# Side-chain preferences of a minibinder against a nuclear transport factor 2 family protein

The surface covered by the binder combined a helical face, bearing both leucines and charged residues, with flanking loops and a recess reaching into the strands. It belonged to a nuclear transport factor 2 family protein from Comamonadaceae, possibly as one domain of a longer chain. All structures and binding outcomes described here were computed rather than measured.

Target sequence: MSAEAVTQITQLLYRYAEHIDQGQLEQAAAMFAQARIHAGGKQPLDVRELLALWRRLLILYPCGTPRTRHLITNSIINVADDRLSASARSCYTVLQAVDGFALQAIASGCYHDRFSCIDGVWQFAERDYRQLDFVGDLSRHLRTVVKPGAIE

Starting binder sequence: NKEEIIELMEELLEEIIKELKEENDEEEIEEFEKIFMNFFDGMGDMDDPEEIVKEFIRFLLMV

Here is the predicted structure of the unmutated complex.
Amino acid sequence: MSAEAVTQITQLLYRYAEHIDQGQLEQAAAMFAQARIHAGGKQPLDVRELLALWRRLLILYPCGTPRTRHLITNSIINVADDRLSASARSCYTVLQAVDGFALQAIASGCYHDRFSCIDGVWQFAERDYRQLDFVGDLSRHLRTVVKPGAIE
Amino acid sequence: NKEEIIELMEELLEEIIKELKEENDEEEIEEFEKIFMNFFDGMGDMDDPEEIVKEFIRFLLMV
């Protein structure tokens, strides 16, 4: 029975979303302290590189947040038979609202994650951001962004 | 196109480097150069402009 592992992993997914949406970039990054992060580019990033990029690329508003809401949905979680590793595939949708920018979805895709259990505690081992399915208007979220029309 | 994305990334890197120098954080400059070089290496095998734009957005959009 893997119900306890599924619960812990689900909490990791939700804590990540909460930290990002509250502008708590150091806390979000700390969740990946032992993880590899796959994004654009040939090599995975480590947590230091991820945090450095977030600090320079994410727009934080005067309230201290990016004014986003990450919705994590439809998670499919598989726990290995030895209960020491797991994988998850989750859909995400990022909503944003700022002055002059009505509440709207700005991106949607899937996270592909792997997890390790160490001393009974689950933690991220890999976060794969490479499945980006739908791009809205990212101009209020990311510094130096290409608008959706540039993709067409 | 690929050239336009490369120019945008180079401009972004130059802006970040300038900020790091102004903030006396020069130790991070090599780190950002490594990160951006990783992105440029990833694009090296791409010819499709649509895929290049998606790779650029994936690099920026770690949400």

The binder comprised 63 residues, forming three helices and a short tail. Each mutant was made from, and compared with, the best design so far, termed the parent sequence.

1. Binder Asp41, in helix 2, lay against target Lys42 and was changed to Glu. The mutation left the predicted interaction essentially undisturbed, and Asp was retained. Glu met the same lysine, suggesting that either acid length suited this position.

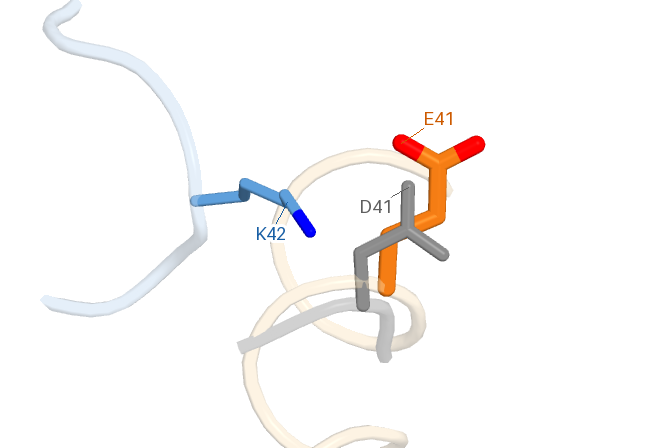
Asp41 to Glu beside target Lys42, with the old side chain gray, the new one orange and target residues blue. Only one of the repeated predictions is pictured each time, with dashes for its possible hydrogen bonds; the text counts only contacts that most of the models share.

2. Binder Phe36, in helix 2 and without steady target contact, was changed to Leu. Relative to the parent sequence, predicted binding was far weaker. The mutant could not be placed reliably on the target. Interface contacts did not explain this; the ring may have supported the binder's own fold.

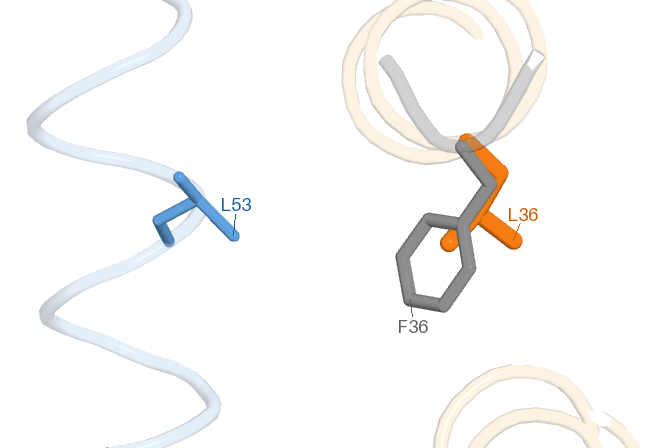
Phe36 to Leu, with target Leu53.

3. Binder Ile35, which rested on target Glu49 and Leu53 from helix 2, was changed to Ala. This was a predicted setback for binding. Ala reached only Leu53, and the salt bridge from binder Glu15 to target Arg143 disappeared. A methyl group was probably too small to seat the helix.

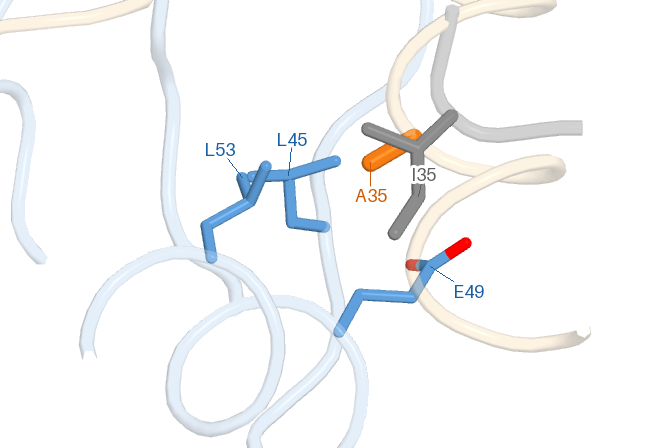
Ile35 to Ala, with target Leu45, Glu49 and Leu53.

4. Binder Leu12 was changed to Asn and Phe56 to Ile. From helix 1, Leu12 had contacted target Leu57 and Arg143, while Phe56 in helix 3 had grazed target Thr144. With both in place, the binder was predicted to underperform the parent sequence badly. No dependable binding arrangement emerged. Making a hydrophobic contact polar was a plausible cause, but neither mutation was tested alone.

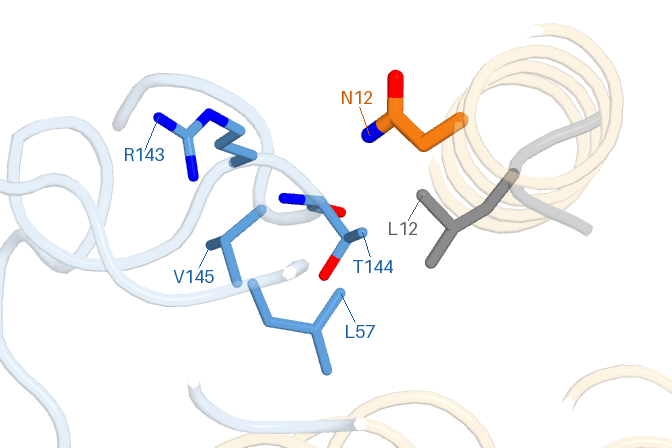
Leu12 to Asn, with target Leu57, Arg143, Thr144 and Val145.

5. Binder Phe32, lying in helix 2 against target Ala52, Leu53 and Arg56, was changed to Tyr. The mutation reinforced the predicted interaction and entered the parent sequence. Tyr gave up Leu53 but stayed against Ala52 and Arg56, and hydrogen-bonded to the Ala52 backbone. Its hydroxyl apparently added a polar anchor while preserving aromatic packing.

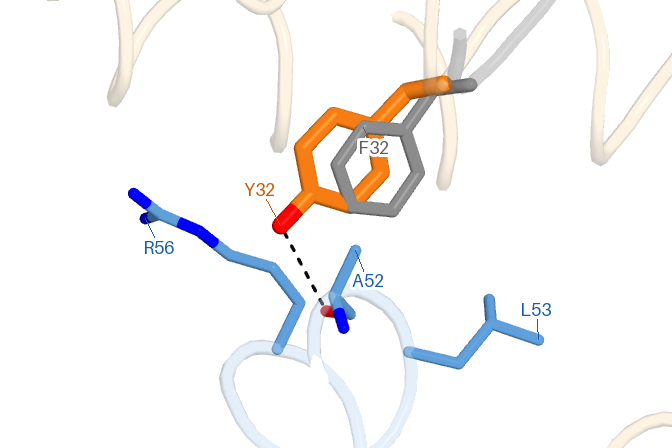
Phe32 to Tyr, with target Ala52, Leu53 and Arg56.

6. Binder Glu31, in helix 2 and salt-bridged to target Arg48, was changed to Ile. This made the predicted interaction stronger and was carried forward. Ile lay against target Arg48 and Glu49, and binder Lys34 regained a salt bridge with Glu49. Covering the aliphatic stems of these residues, while removing an acid near Glu49, probably outweighed the lost ion pair.

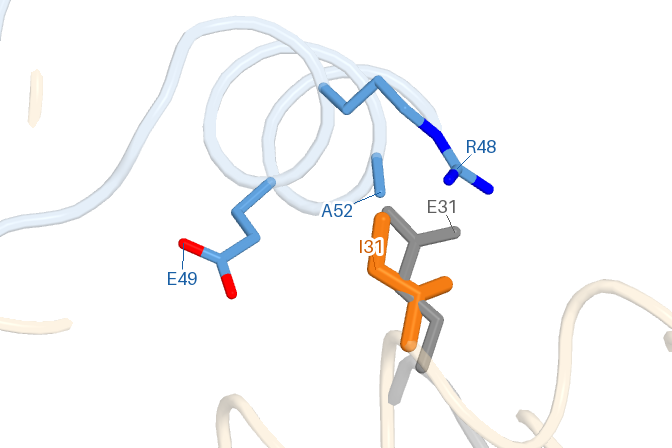
Glu31 to Ile, with target Arg48, Glu49 and Ala52.

7. In binder helix 1, Ile16 was changed to Asn and Glu19 to Asp. Ile16 had rested on target Arg56, and Glu19 had formed salt bridges with target Arg56 and Arg143. Together they were a severe predicted setback, leaving the binder's placement uncertain. Lost hydrophobic contact, shorter acidic reach or poorer helix formation could each have contributed.

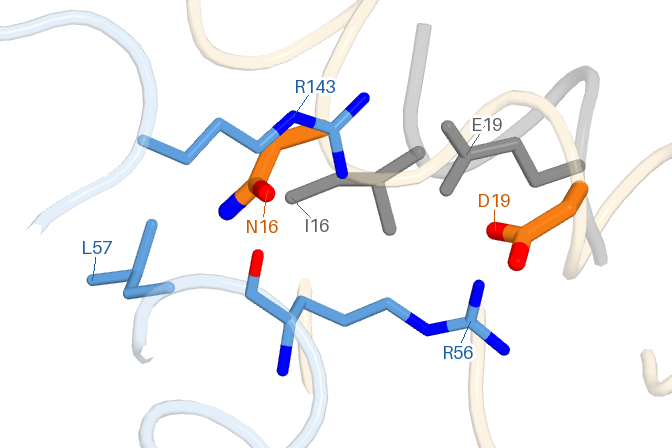
Ile16 to Asn and Glu19 to Asp, laid onto the parent's pose, with target Arg56, Leu57 and Arg143.

8. Binder Ile16 was changed to Thr and Tyr32 to Trp. Both had contacted target Arg56, and Tyr32 had also bonded to the target Ala52 backbone. The mutant was predicted to fall far short of the parent sequence. Both new residues still met Arg56, and Trp reached target Leu53, but the hydrogen bond vanished, as did the salt bridges from binder Glu15 and Glu19 to target Arg143. Either mutation might have displaced helix 1.

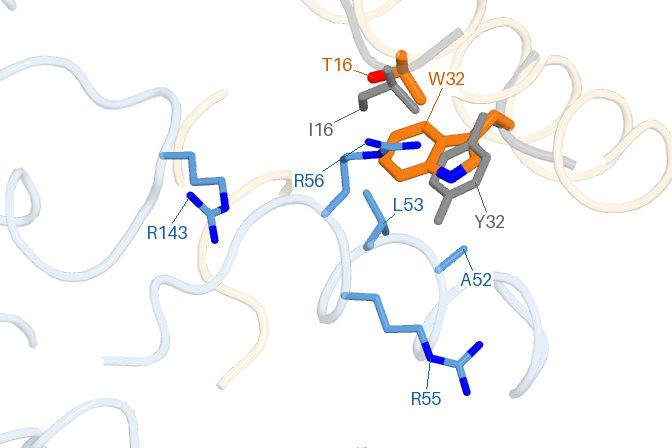
Tyr32 to Trp and Ile16 to Thr, with target Ala52, Leu53, Arg55, Arg56 and Arg143.

9. Binder Asn38 was changed to Leu. From helix 2 it had lain along target Gly41, Lys42 and Gln43, hydrogen-bonding to the backbone of the latter two. The mutation greatly undermined the predicted interaction. Leu kept only a contact with Gln43, suggesting that this loop needed a polar partner for its backbone.

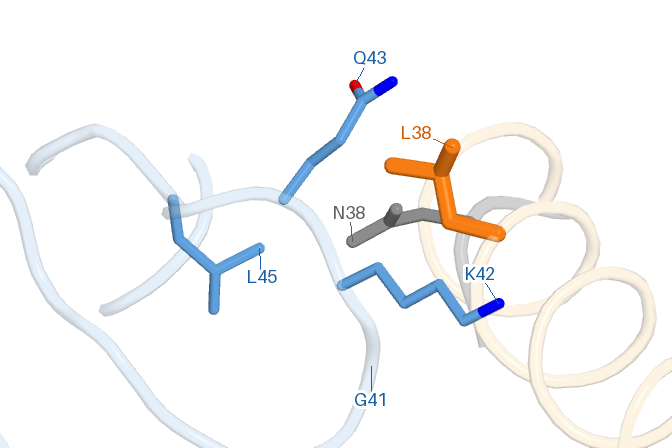
Asn38 to Leu, with target Gly41, Lys42, Gln43 and Leu45.

10. Binder Lys34, in helix 2 and paired with target Glu49, was changed to Arg. Predicted binding was neither appreciably stronger nor weaker, and Lys was retained. Arg formed the same salt bridge, so charge seemed to matter more than shape.

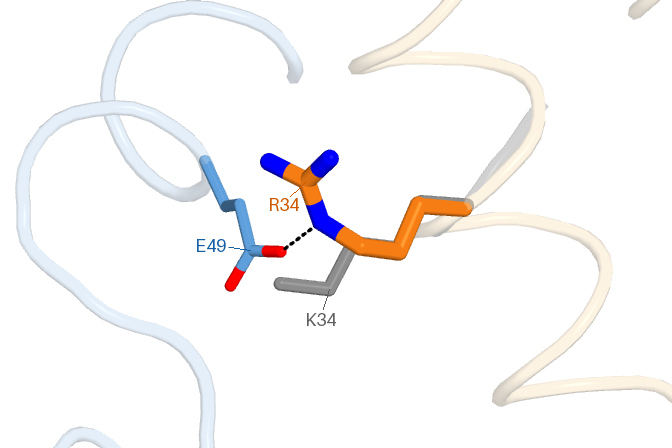
Lys34 to Arg, with target Glu49.

11. Binder Ile35 was changed to Asn and the terminal Val63 to Trp. Ile35 had contacted target Glu49 and Leu53; Val63 had met target His70, Tyr92, Val94 and His141, with its backbone bonded to target Tyr16 and Tyr111. The pair was a major predicted setback. Asn lost Glu49, while Trp kept the backbone bonds but exchanged His70 and Tyr92 for target Trp54, Leu58 and Leu142. Polarity at position 35 or crowding of the recess may have been responsible.

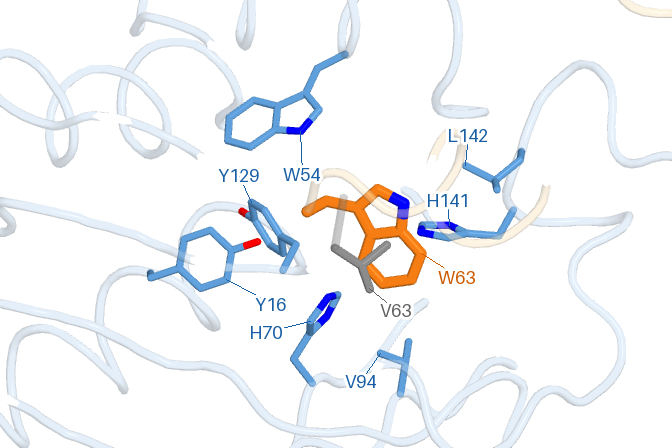
Val63 to Trp, with target Tyr16, Trp54, His70, Val94, Tyr129, His141 and Leu142.

12. Binder Phe39, which brushed target Gly41 from helix 2, was changed to Lys. The mutant was predicted to bind far less well than the parent sequence. Lys only skimmed target Ala39, Gly40 and Gly41, and binder Glu55 and Phe59 lost contact with Gly40. A charge probably disrupted nonpolar packing beside this loop.

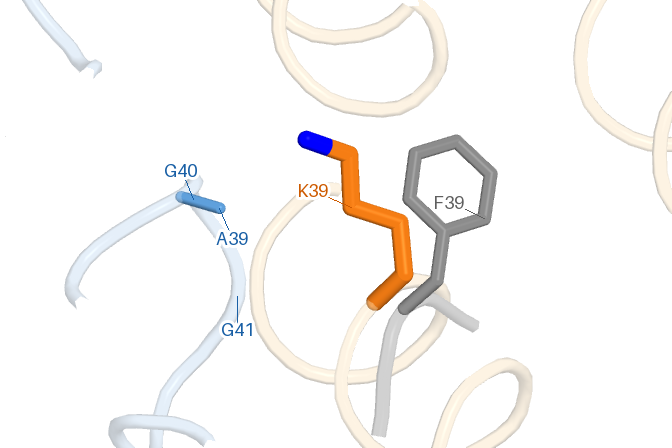
Phe39 to Lys, with target Ala39, Gly40 and Gly41.

13. Binder Gly42, in helix 2 and in faint contact with target Lys42, was changed to Trp. The predicted interaction was sharply undermined. Trp pressed against target Gly41 and Lys42, but binder Asn38 lost its hydrogen bonds to that lysine. The bulky ring likely pushed the loop away.

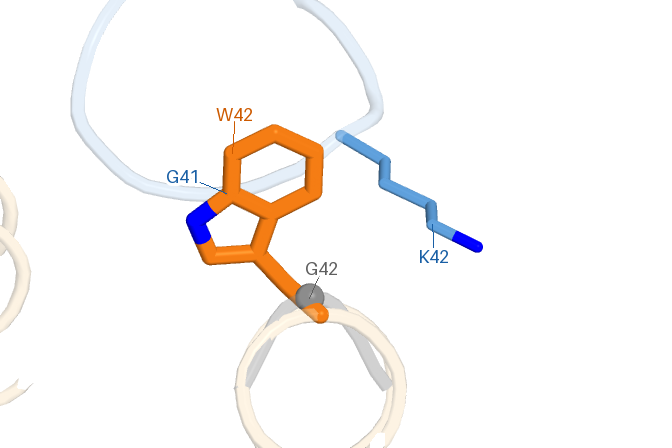
Gly42 to Trp, with target Gly41 and Lys42.

14. Binder Tyr32, bonded to target Ala52 and resting on target Arg56, was changed to Asn. This made predicted binding far weaker, with no trustworthy model of the complex. A small polar group apparently could not replace the ring's reach and surface.

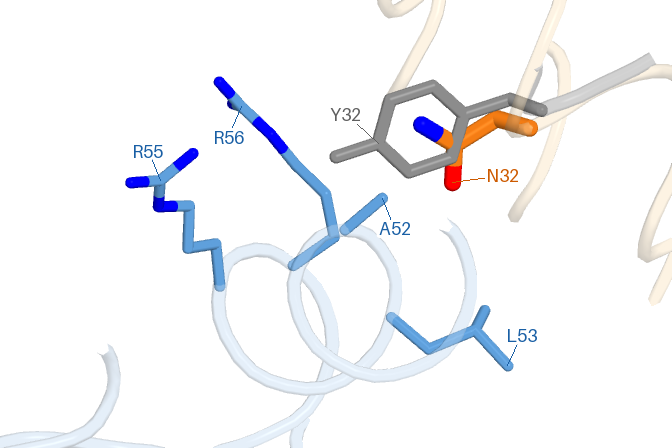
Tyr32 to Asn, with target Ala52, Leu53, Arg55 and Arg56.

15. Binder Glu19, which bridged target Arg56 and Arg143, was changed to Leu. This was a large predicted setback. Leu scarcely reached Arg56, and binder Leu12 and Glu15 also lost Arg143. The acid had probably held helix 1 between the arginines.

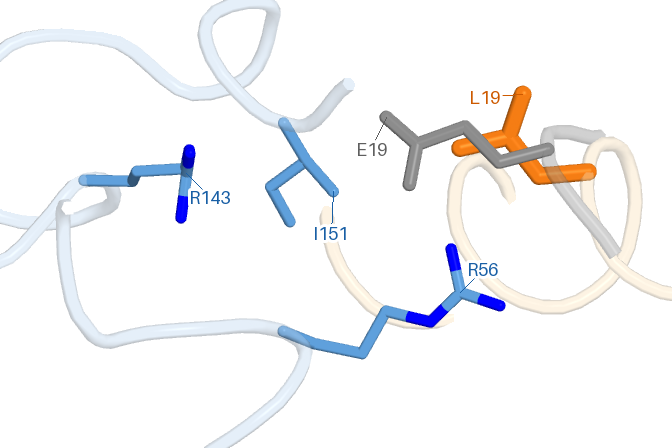
Glu19 to Leu, with target Arg56, Arg143 and Ile151.

16. Binder Phe36, here in marginal contact with target Leu53, was changed to Tyr. With it in place, the binder was predicted to trail the parent sequence by a wide margin. Tyr made no persistent target contact, leaving the loss unexplained. Taken with the Leu mutant, this suggested a snug nonpolar site within the binder.

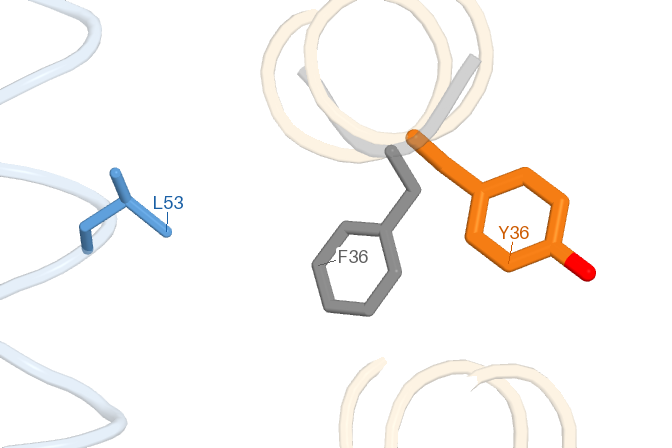
Phe36 to Tyr, with target Leu53.

17. Binder Ile57, lying in helix 3 against target Leu132, Leu138 and Ile151, was changed to Tyr. The mutation reinforced the predicted interaction and joined the parent sequence. Tyr kept both leucines and exchanged Ile151 for target Val135. The broader ring probably covered this hydrophobic patch more fully.

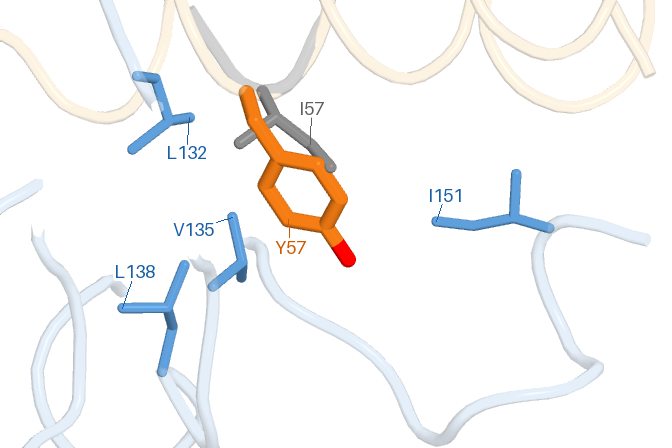
Ile57 to Tyr, with target Leu132, Val135, Leu138 and Ile151.

18. Binder Phe56, then against target Ile151, was changed to Lys, and Val63 to Gln. Val63 had contacted target Leu58 and bonded through its backbone to target Tyr16 and Tyr111. Together they made predicted binding stronger, and both were kept. Lys only grazed Ile151, whereas Gln preserved the valine's interactions, reached target His70 and His141, and hydrogen-bonded to His141. An amide plausibly suited this partly polar recess, although its contribution was not isolated.

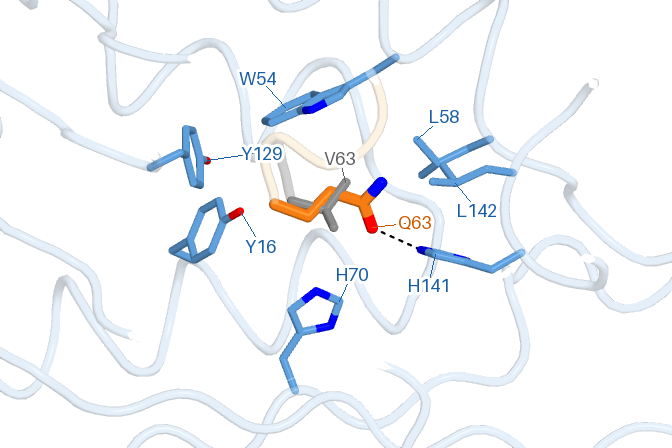
Val63 to Gln, with target Tyr16, Trp54, Leu58, His70, Tyr129, His141 and Leu142.

19. Binder Phe39, still skirting target Gly41, was changed to Leu. The change was predicted to be roughly neutral, and Phe was retained. Leu settled against target Gly40. Given the Lys result, this position seemed to need hydrophobicity rather than a ring.

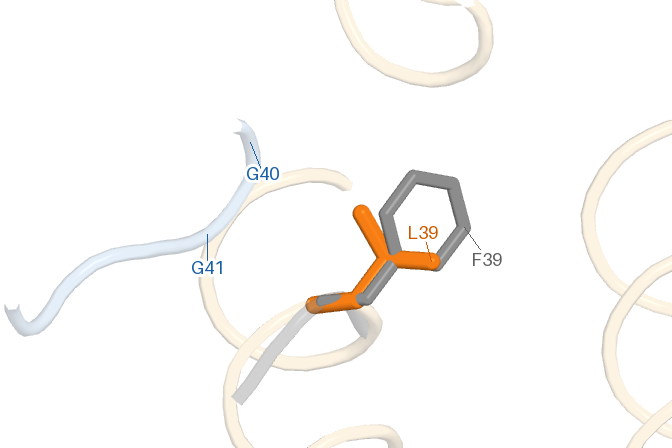
Phe39 to Leu, with target Gly40 and Gly41.

The best design carried Glu31 to Ile, Phe32 to Tyr, Phe56 to Lys, Ile57 to Tyr and Val63 to Gln. Its interface was modelled with confidence, and its predicted binding far exceeded that of the starting binder.

Final binder sequence: NKEEIIELMEELLEEIIKELKEENDEEEIEIYEKIFMNFFDGMGDMDDPEEIVKEKYRFLLMQ

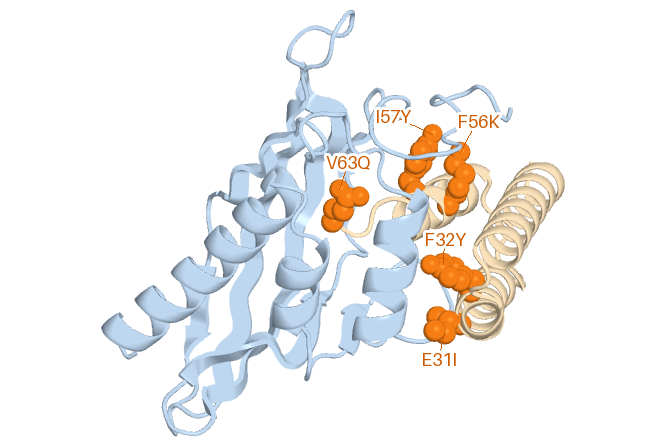
The final complex, with the target pale blue, the binder pale orange and side chains that differ from the start as orange spheres.

On the target's helical face, the predictions favored an acid at binder position 19 between target Arg56 and Arg143, Tyr32 against target Ala52, and sizeable aliphatic residues at 31 and 35 over target Arg48, Glu49 and Leu53. Either Lys or Arg served at 34. Along the target's Gly40 to Gln43 loop, they favored binder Asn38, a hydrophobic residue at 39 and Gly at 42. At the binder's far end, they favored Tyr57 on the target's Leu132 patch and, in combination with Lys56, Gln63 beside target His141. Binder Leu61 and Met62 made hydrophobic contacts but were never varied.

The predictions argued against replacing binder Phe36 with Leu or Tyr, shrinking residue 32 or 35, making 19 or 38 hydrophobic, and placing a positive charge at 39 or bulk at 42. Polar replacements of binder Leu12 and Ile16 also fared poorly, though only in double mutants.